The target was antibiotic biosynthesis monooxygenase: MHAVIVSFTPQQGCADRLEALLLRQASDSLEKERHCQRFDVVRLRNENTFVLYELYRDEDAFRWHLETDHFHAFDQKSAPLVAEKKVLQGDLRQA

The starting nanobody, numbered sequentially rather than by an antibody scheme: QVQLVESGGGLVQPGRSLRLSCAASGYISDFLRLAWYRQAPGKQRELVASITVLGRINYADSVKGRFTISRDNGKNTVYLQMNSLKPEDTAVYYCNVNFGSYWGQGTQVTVSS

Computed backbone of the complex, before any changes:
């Protein structure tokens, strides 16, 4: 399975708004994407950071996730709320 | 590490056009998305245009019909064609690869009489 790990650092004062968008994106992806198997949203304690753990059937399923209307709505709305974003990809070795 | 160099900015009058370029150092493996952002003084950064690995293009509402994002087949350069420029398009424009945190120097676009 294809794993995607995303970190977001919110802009000052934007953490609650960003969280709402992230939770909606997680729900939309799990509901609307056949090959999205997991979409966890973690708000780190004392770090002003969210970490997402996403699992897809394969790389093509993640590439398809990036084509969806719900991803693009999230991407557009979150842009002013995010100070920093990092995306890591890997293979799940043990679940 | 990929280095990004934006170019093509300048001072232009309203209604005129500019073409921005973003050159990446080296070949971009594992390409996912190319995007242009802009930030005006005192404002938050906004996503202007994006193109994904599978070719989906999105634009901010404020630029639809005026701006066109494109990518060359060599995968090293992304362009932003900006037509019918308005004073409100004045900003520093940045390109971004694969949702990375690289915000180089950017290129200034100033639209003024």

All structures here were modelled, and every effect on binding is a prediction rather than a measurement.

## Design 1: V53→I

With V53→I in the nanobody's CDR2, predicted binding dropped. Both valine and the longer isoleucine rested against the target's R63, so the contacts did not explain the loss. The starting sequence remained the working design.

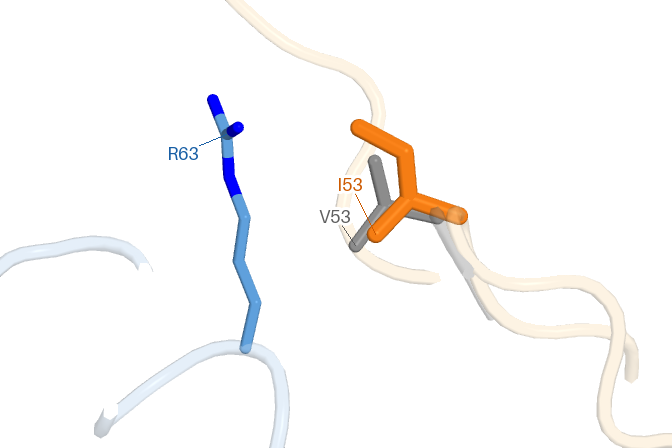
V53→I beside target R63, with the old side chain in gray, the new one in orange and the target in blue. Dashes in these pictures mark polar contacts in a single prediction; the discussion ignores those that don't recur across predictions.

## Design 2: S101→Q

Against the working design, the CDR3 mutation S101→Q won on predicted affinity and was carried forward. Serine had only grazed the target's K85, and glutamine made no lasting contact, leaving no clear reason for the gain.

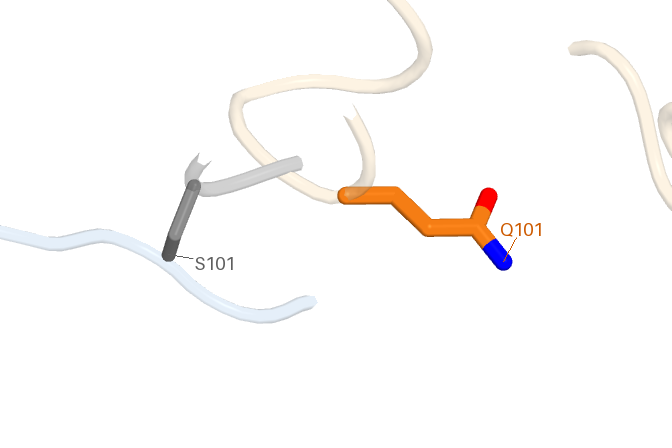
S101→Q, with the old binder laid onto the new pose.

## Design 3: N58→T

Given N58→T in CDR2, the nanobody was predicted to bind far worse. Asparagine had both hydrogen-bonded to and packed against the target's H72. Threonine kept the bond but leaned on target Q76 instead. The binder's L47 lost its packing on Q76, and new contacts from binder Q44 and Y59 apparently did not compensate.

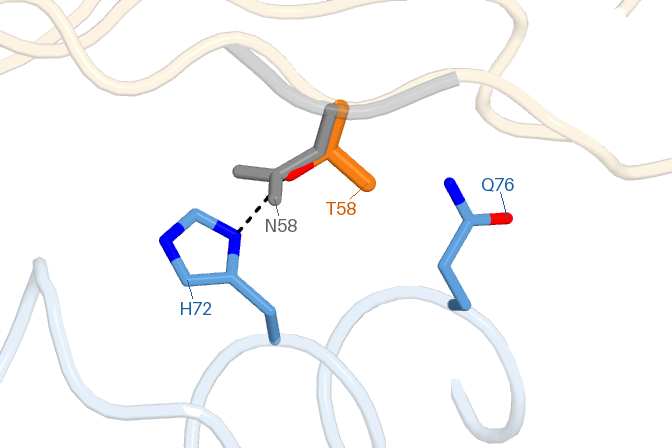
N58→T with target H72 and Q76.

## Design 4: F99→D

For F99→D in CDR3, the model expected greatly diminished binding. The phenylalanine had nestled against the target's L66, F71, K85 and V87, whereas the variant could not be placed reliably. A small, charged aspartate probably suited this mostly hydrophobic patch poorly, even with a lysine nearby.

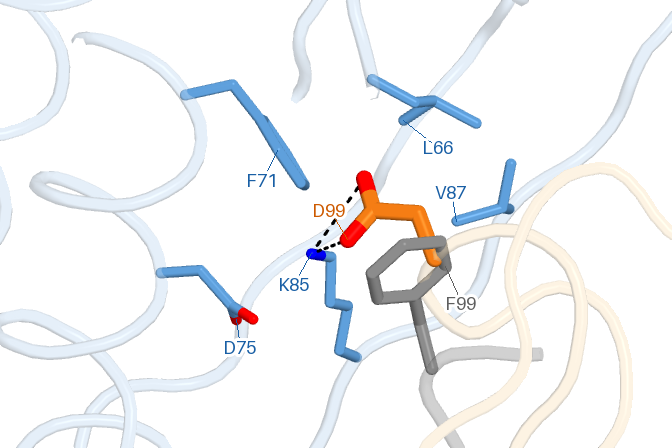
F99→D among target L66, F71, D75, K85 and V87.

## Design 5: S29→A, T52→M, I57→T, Q101→S

The variant combining S29→A, T52→M, I57→T and Q101→S looked, in the model, like a far worse binder than the working design. Of these positions, only 52 steadily touched the target: threonine's hydrogen bond to target E67 gave way to methionine packing against F71 and H72. The set also reversed the earlier favorable mutation at 101, so methionine could not be singled out.

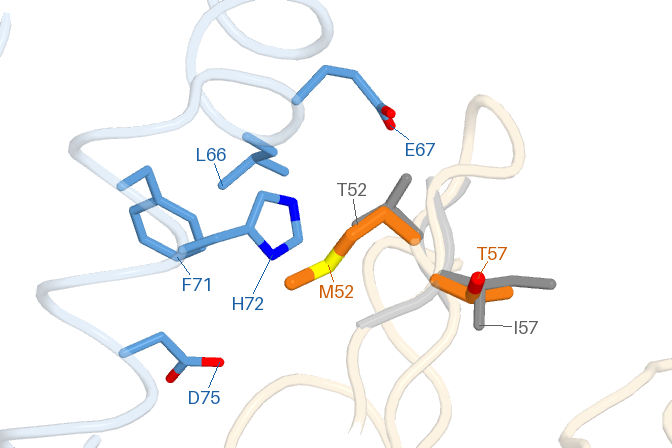
T52→M and I57→T with target L66, E67, F71, H72 and D75.

## Design 6: L32→V

L32→V in CDR1 severely undermined the predicted interaction. Leucine had lain against F62 and L66 on a target helix, and with valine no dependable complex emerged. Valine is also hydrophobic but shorter, so it may have lacked the reach.

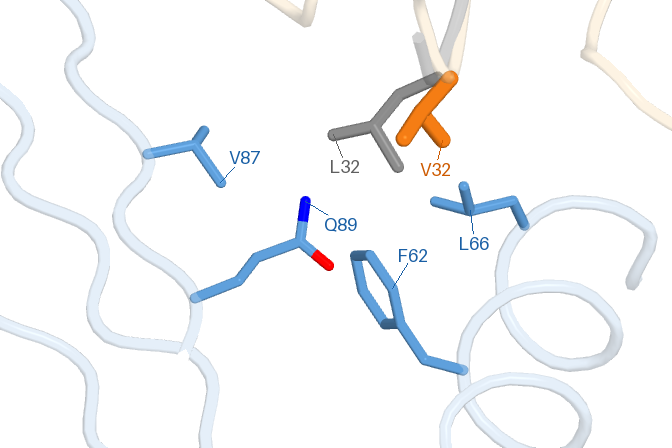
L32→V with target F62, L66, V87 and Q89.

## Design 7: G55→I

With G55→I in CDR2, computed binding fell sharply. Glycine had only brushed the target's E67, yet replacing it left the nanobody's placement uncertain. Glycine allows backbone turns that other residues resist, and this loop may have needed one.

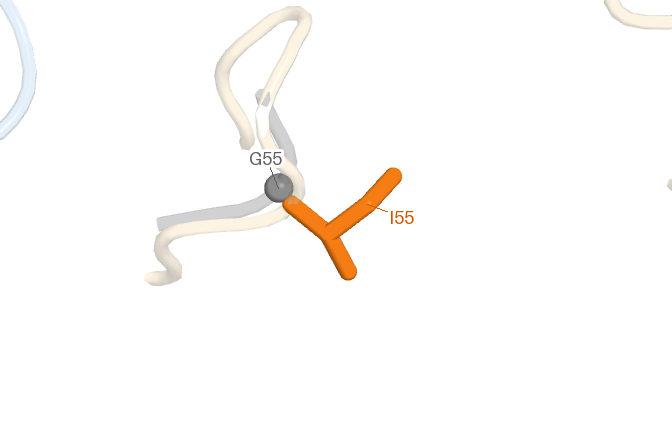
Close-up of G55→I.

## Design 8: L54→V

Against the working design, L54→V lost heavily on predicted affinity. This CDR2 leucine had packed against the target's R63 and E67, charged residues whose carbon stems offer some nonpolar surface. The valine variant found no convincing fit, perhaps because it could not span the two.

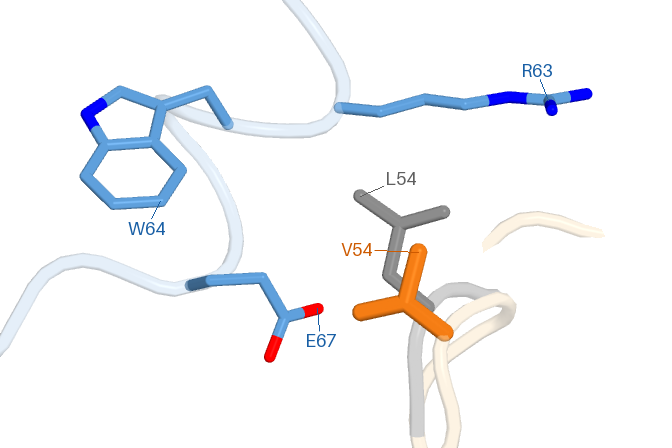
L54→V with target R63, W64 and E67.

## Design 9: L54→I

Given L54→I, the nanobody was likewise expected to bind far worse. No reliable arrangement replaced leucine's contacts with target R63 and E67. Isoleucine matches leucine in size but, like valine, branches next to the backbone, suggesting that shape mattered in both losses.

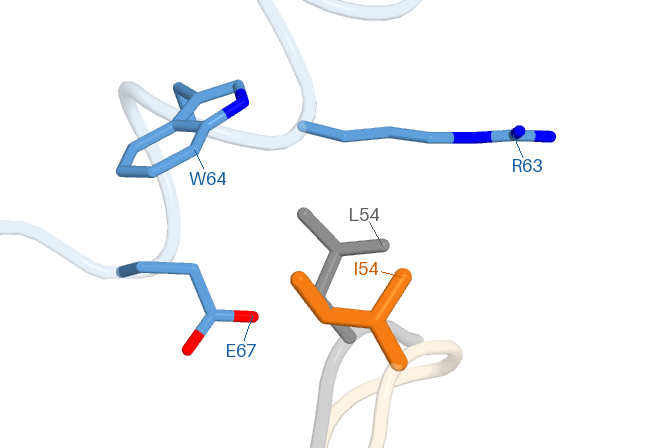
L54→I with target R63, W64 and E67.

## Design 10: N58→H

For N58→H, the model expected much weaker binding. Asparagine had sat against the target's H72 and hydrogen-bonded to it, while the histidine variant's position was unresolved. Together with the threonine result, this suggested that polarity alone was not enough, and that the amide's geometry counted.

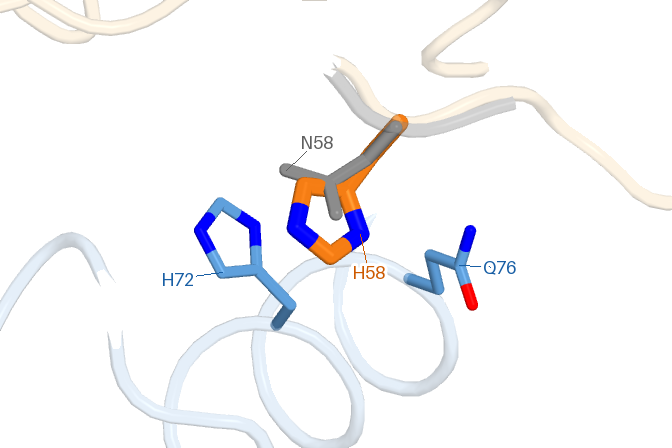
N58→H with target H72 and Q76.

## Design 11: T52→V

The T52→V variant looked like a better binder in the model and became the working design. Threonine's hydrogen bond to target E67 was replaced by packing against L66 and H72, while the backbone of binder G55 picked up a bond to E67. Valine has nearly threonine's shape, with a methyl in place of the hydroxyl, which plausibly suited the hydrophobic L66.

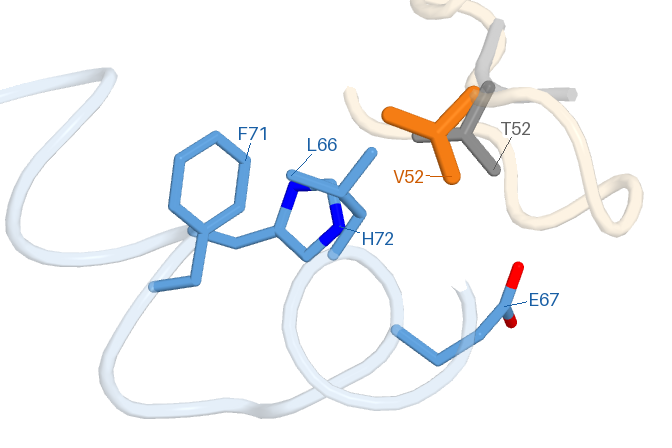
T52→V with target L66, E67, F71 and H72.

## Design 12: L32→W, R33→Y, L34→A, I57→T

Together, L32→W, R33→Y and L34→A in CDR1 and I57→T in CDR2 reinforced the predicted interaction, and all four were kept. Where leucine had touched target F62 and L66, tryptophan spread across E59, F62, R63 and Q89. Tyrosine traded arginine's salt bridge with target D75 for a hydrogen bond, and packed against both D75 and F71. Positions 34 and 57 made no sustained contact before or after.

Elsewhere, binder N58 gained a hydrogen bond to target Q76 and binder F99 reached target F62, while the binder's G55 lost its backbone bond. Broader aromatic coverage may have driven the gain, but no mutation was tested alone.

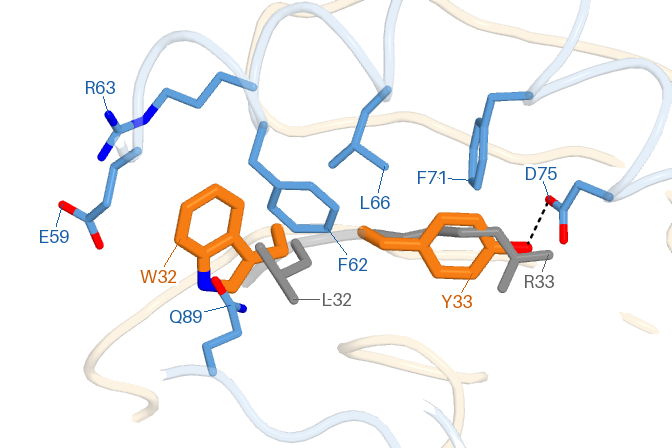
L32→W and R33→Y with target E59, F62, R63, L66, F71, D75 and Q89.

## Design 13: G55→R

With G55→R, predicted binding dropped steeply. Glycine had sat at the edge of the target's E67, but offering that acid a positive partner produced no trustworthy complex. As with isoleucine, the loop may not have tolerated a side chain here.

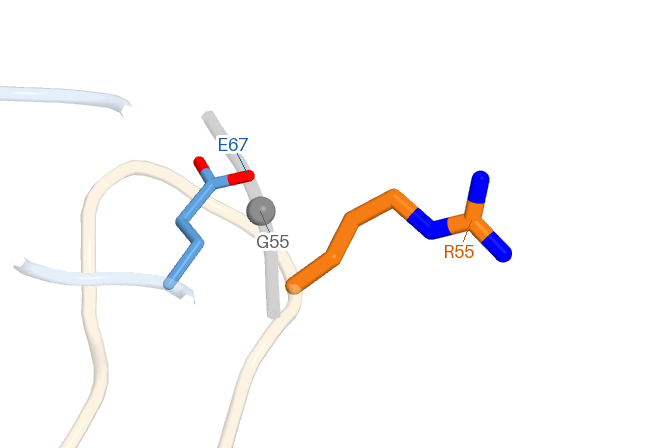
G55→R beside target E67.

## Design 14: S50→H, V53→F, G55→N, R56→H

Against the working design, the CDR2 set S50→H, V53→F, G55→N and R56→H lost by a wide margin on computed affinity. The binder's R56 had formed a salt bridge with target D69, hydrogen-bonded to E67 and packed against H72. Binder V53 had rested on target R63, while S50 and G55 made only glancing contact. The variant could not be positioned with confidence. Losing the arginine or the glycine could have been costly, but the effects were inseparable.

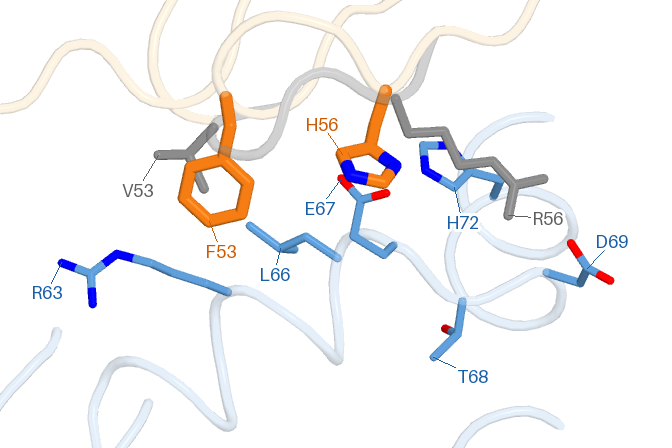
R56→H and V53→F, laid onto the earlier design's pose, with target R63, L66, E67, T68, D69 and H72.

## Design 15: G55→D

Given G55→D, the nanobody was predicted to bind far worse, and no clear binding mode emerged. Repulsion from the target's nearby E67 was possible, but hydrophobic and positive replacements had also fared badly. A need for glycine's small size or flexibility better fitted all three.

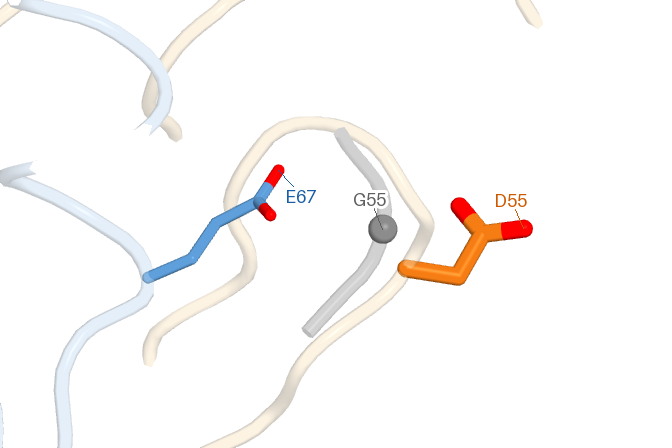
G55→D beside target E67.

## Design 16: W32→F

For W32→F, the model expected diminished binding. Phenylalanine kept tryptophan's target partners, E59, F62, R63 and Q89, and added L66. However, binder L47 and N58 both lost hydrogen bonds to target Q76, so the smaller ring may have changed how the whole nanobody sat.

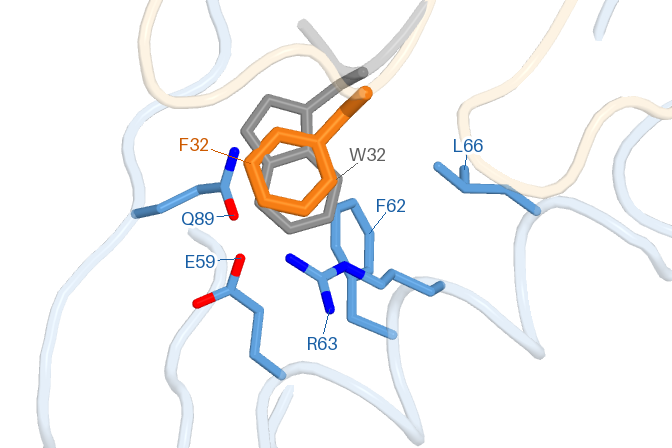
W32→F with target E59, F62, R63, L66 and Q89.

## Design 17: V52→P, V53→T, Y59→F, F99→T

The variant with V52→P, V53→T, Y59→F and F99→T looked like a far worse binder in the model. The three CDR2 positions largely kept their contacts, but position 99 exchanged packing on target F62, L66 and V87 for hydrogen bonds to K85. Binder W32 and Y33 also lost some packing. New polar contacts, including a salt bridge from binder D30 to target R63, apparently fell short. The result echoed F99→D, though it did not isolate that position.

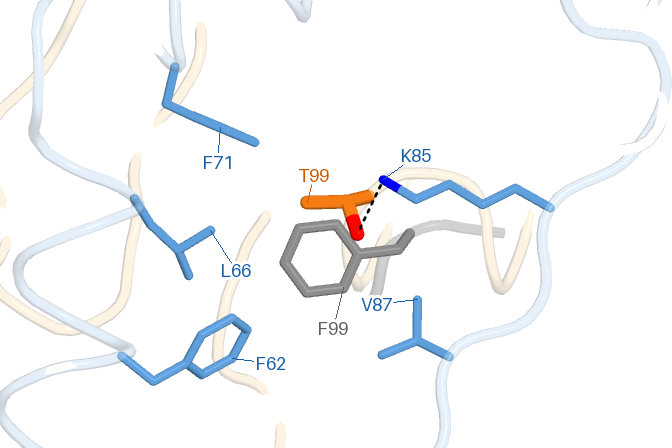
F99→T with target F62, L66, F71, K85 and V87.

## Design 18: V53→H

V53→H badly undermined the modelled interaction. Valine had packed against the target's R63, whereas the histidine variant had no well-defined placement. Since isoleucine had also lost ground, this spot may have had little room for anything larger than valine.

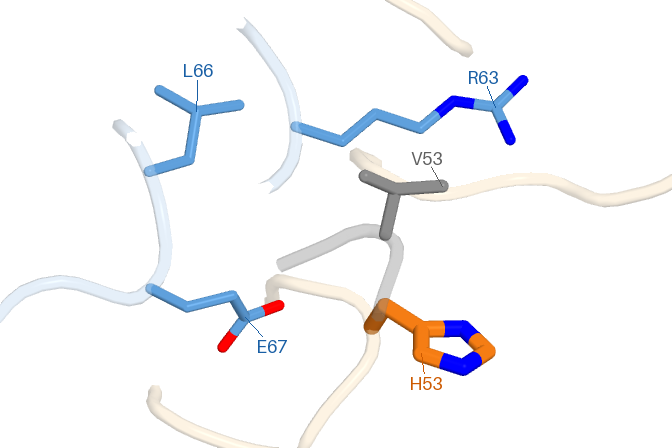
V53→H with target R63, L66 and E67.

## The overall best

Design 12 came out on top, with predicted binding far better than the start: QVQLVESGGGLVQPGRSLRLSCAASGYISDFWYAAWYRQAPGKQRELVASIVVLGRTNYADSVKGRFTISRDNGKNTVYLQMNSLKPEDTAVYYCNVNFGQYWGQGTQVTVSS

It carried S101→Q, T52→V, L32→W, R33→Y, L34→A and I57→T, and its interface was modelled with confidence.

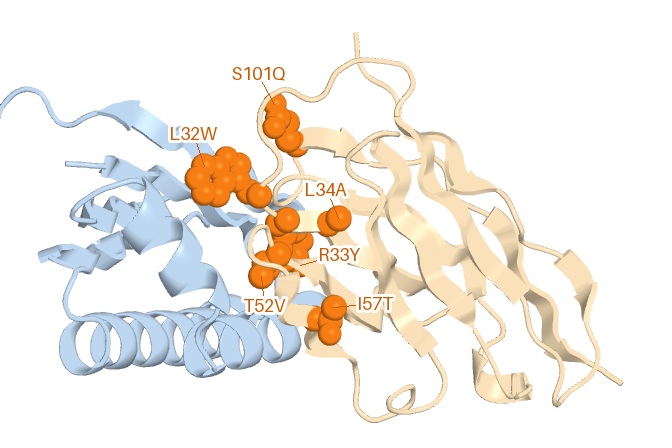
The whole final complex, with the target in pale blue, the binder in pale orange and the side chains that differ from the start as orange spheres.

## What this target wants

The predictions favored broad packing over the target's helical face and neighboring strands. On the binder, that meant phenylalanine at 99 against target F62, L66 and V87, and a large side chain at 32, where tryptophan beat phenylalanine and leucine beat valine. Tyrosine at 33 met target F71 and D75, though it was tested only in company. Framework residues Q44 and L47 extended the interface to target P80, D75 and Q76.

In CDR2, the predictions favored exact shapes: compact valines at 52 and 53, leucine at 54, glycine at 55 and asparagine at 58, beside target H72 and Q76. Arginine at 56, never mutated alone, engaged the target's acidic E67 and D69.

They disfavored small polar residues at 99, larger residues at 53, branching next to the backbone at 54, and every replacement tried at 55 and 58.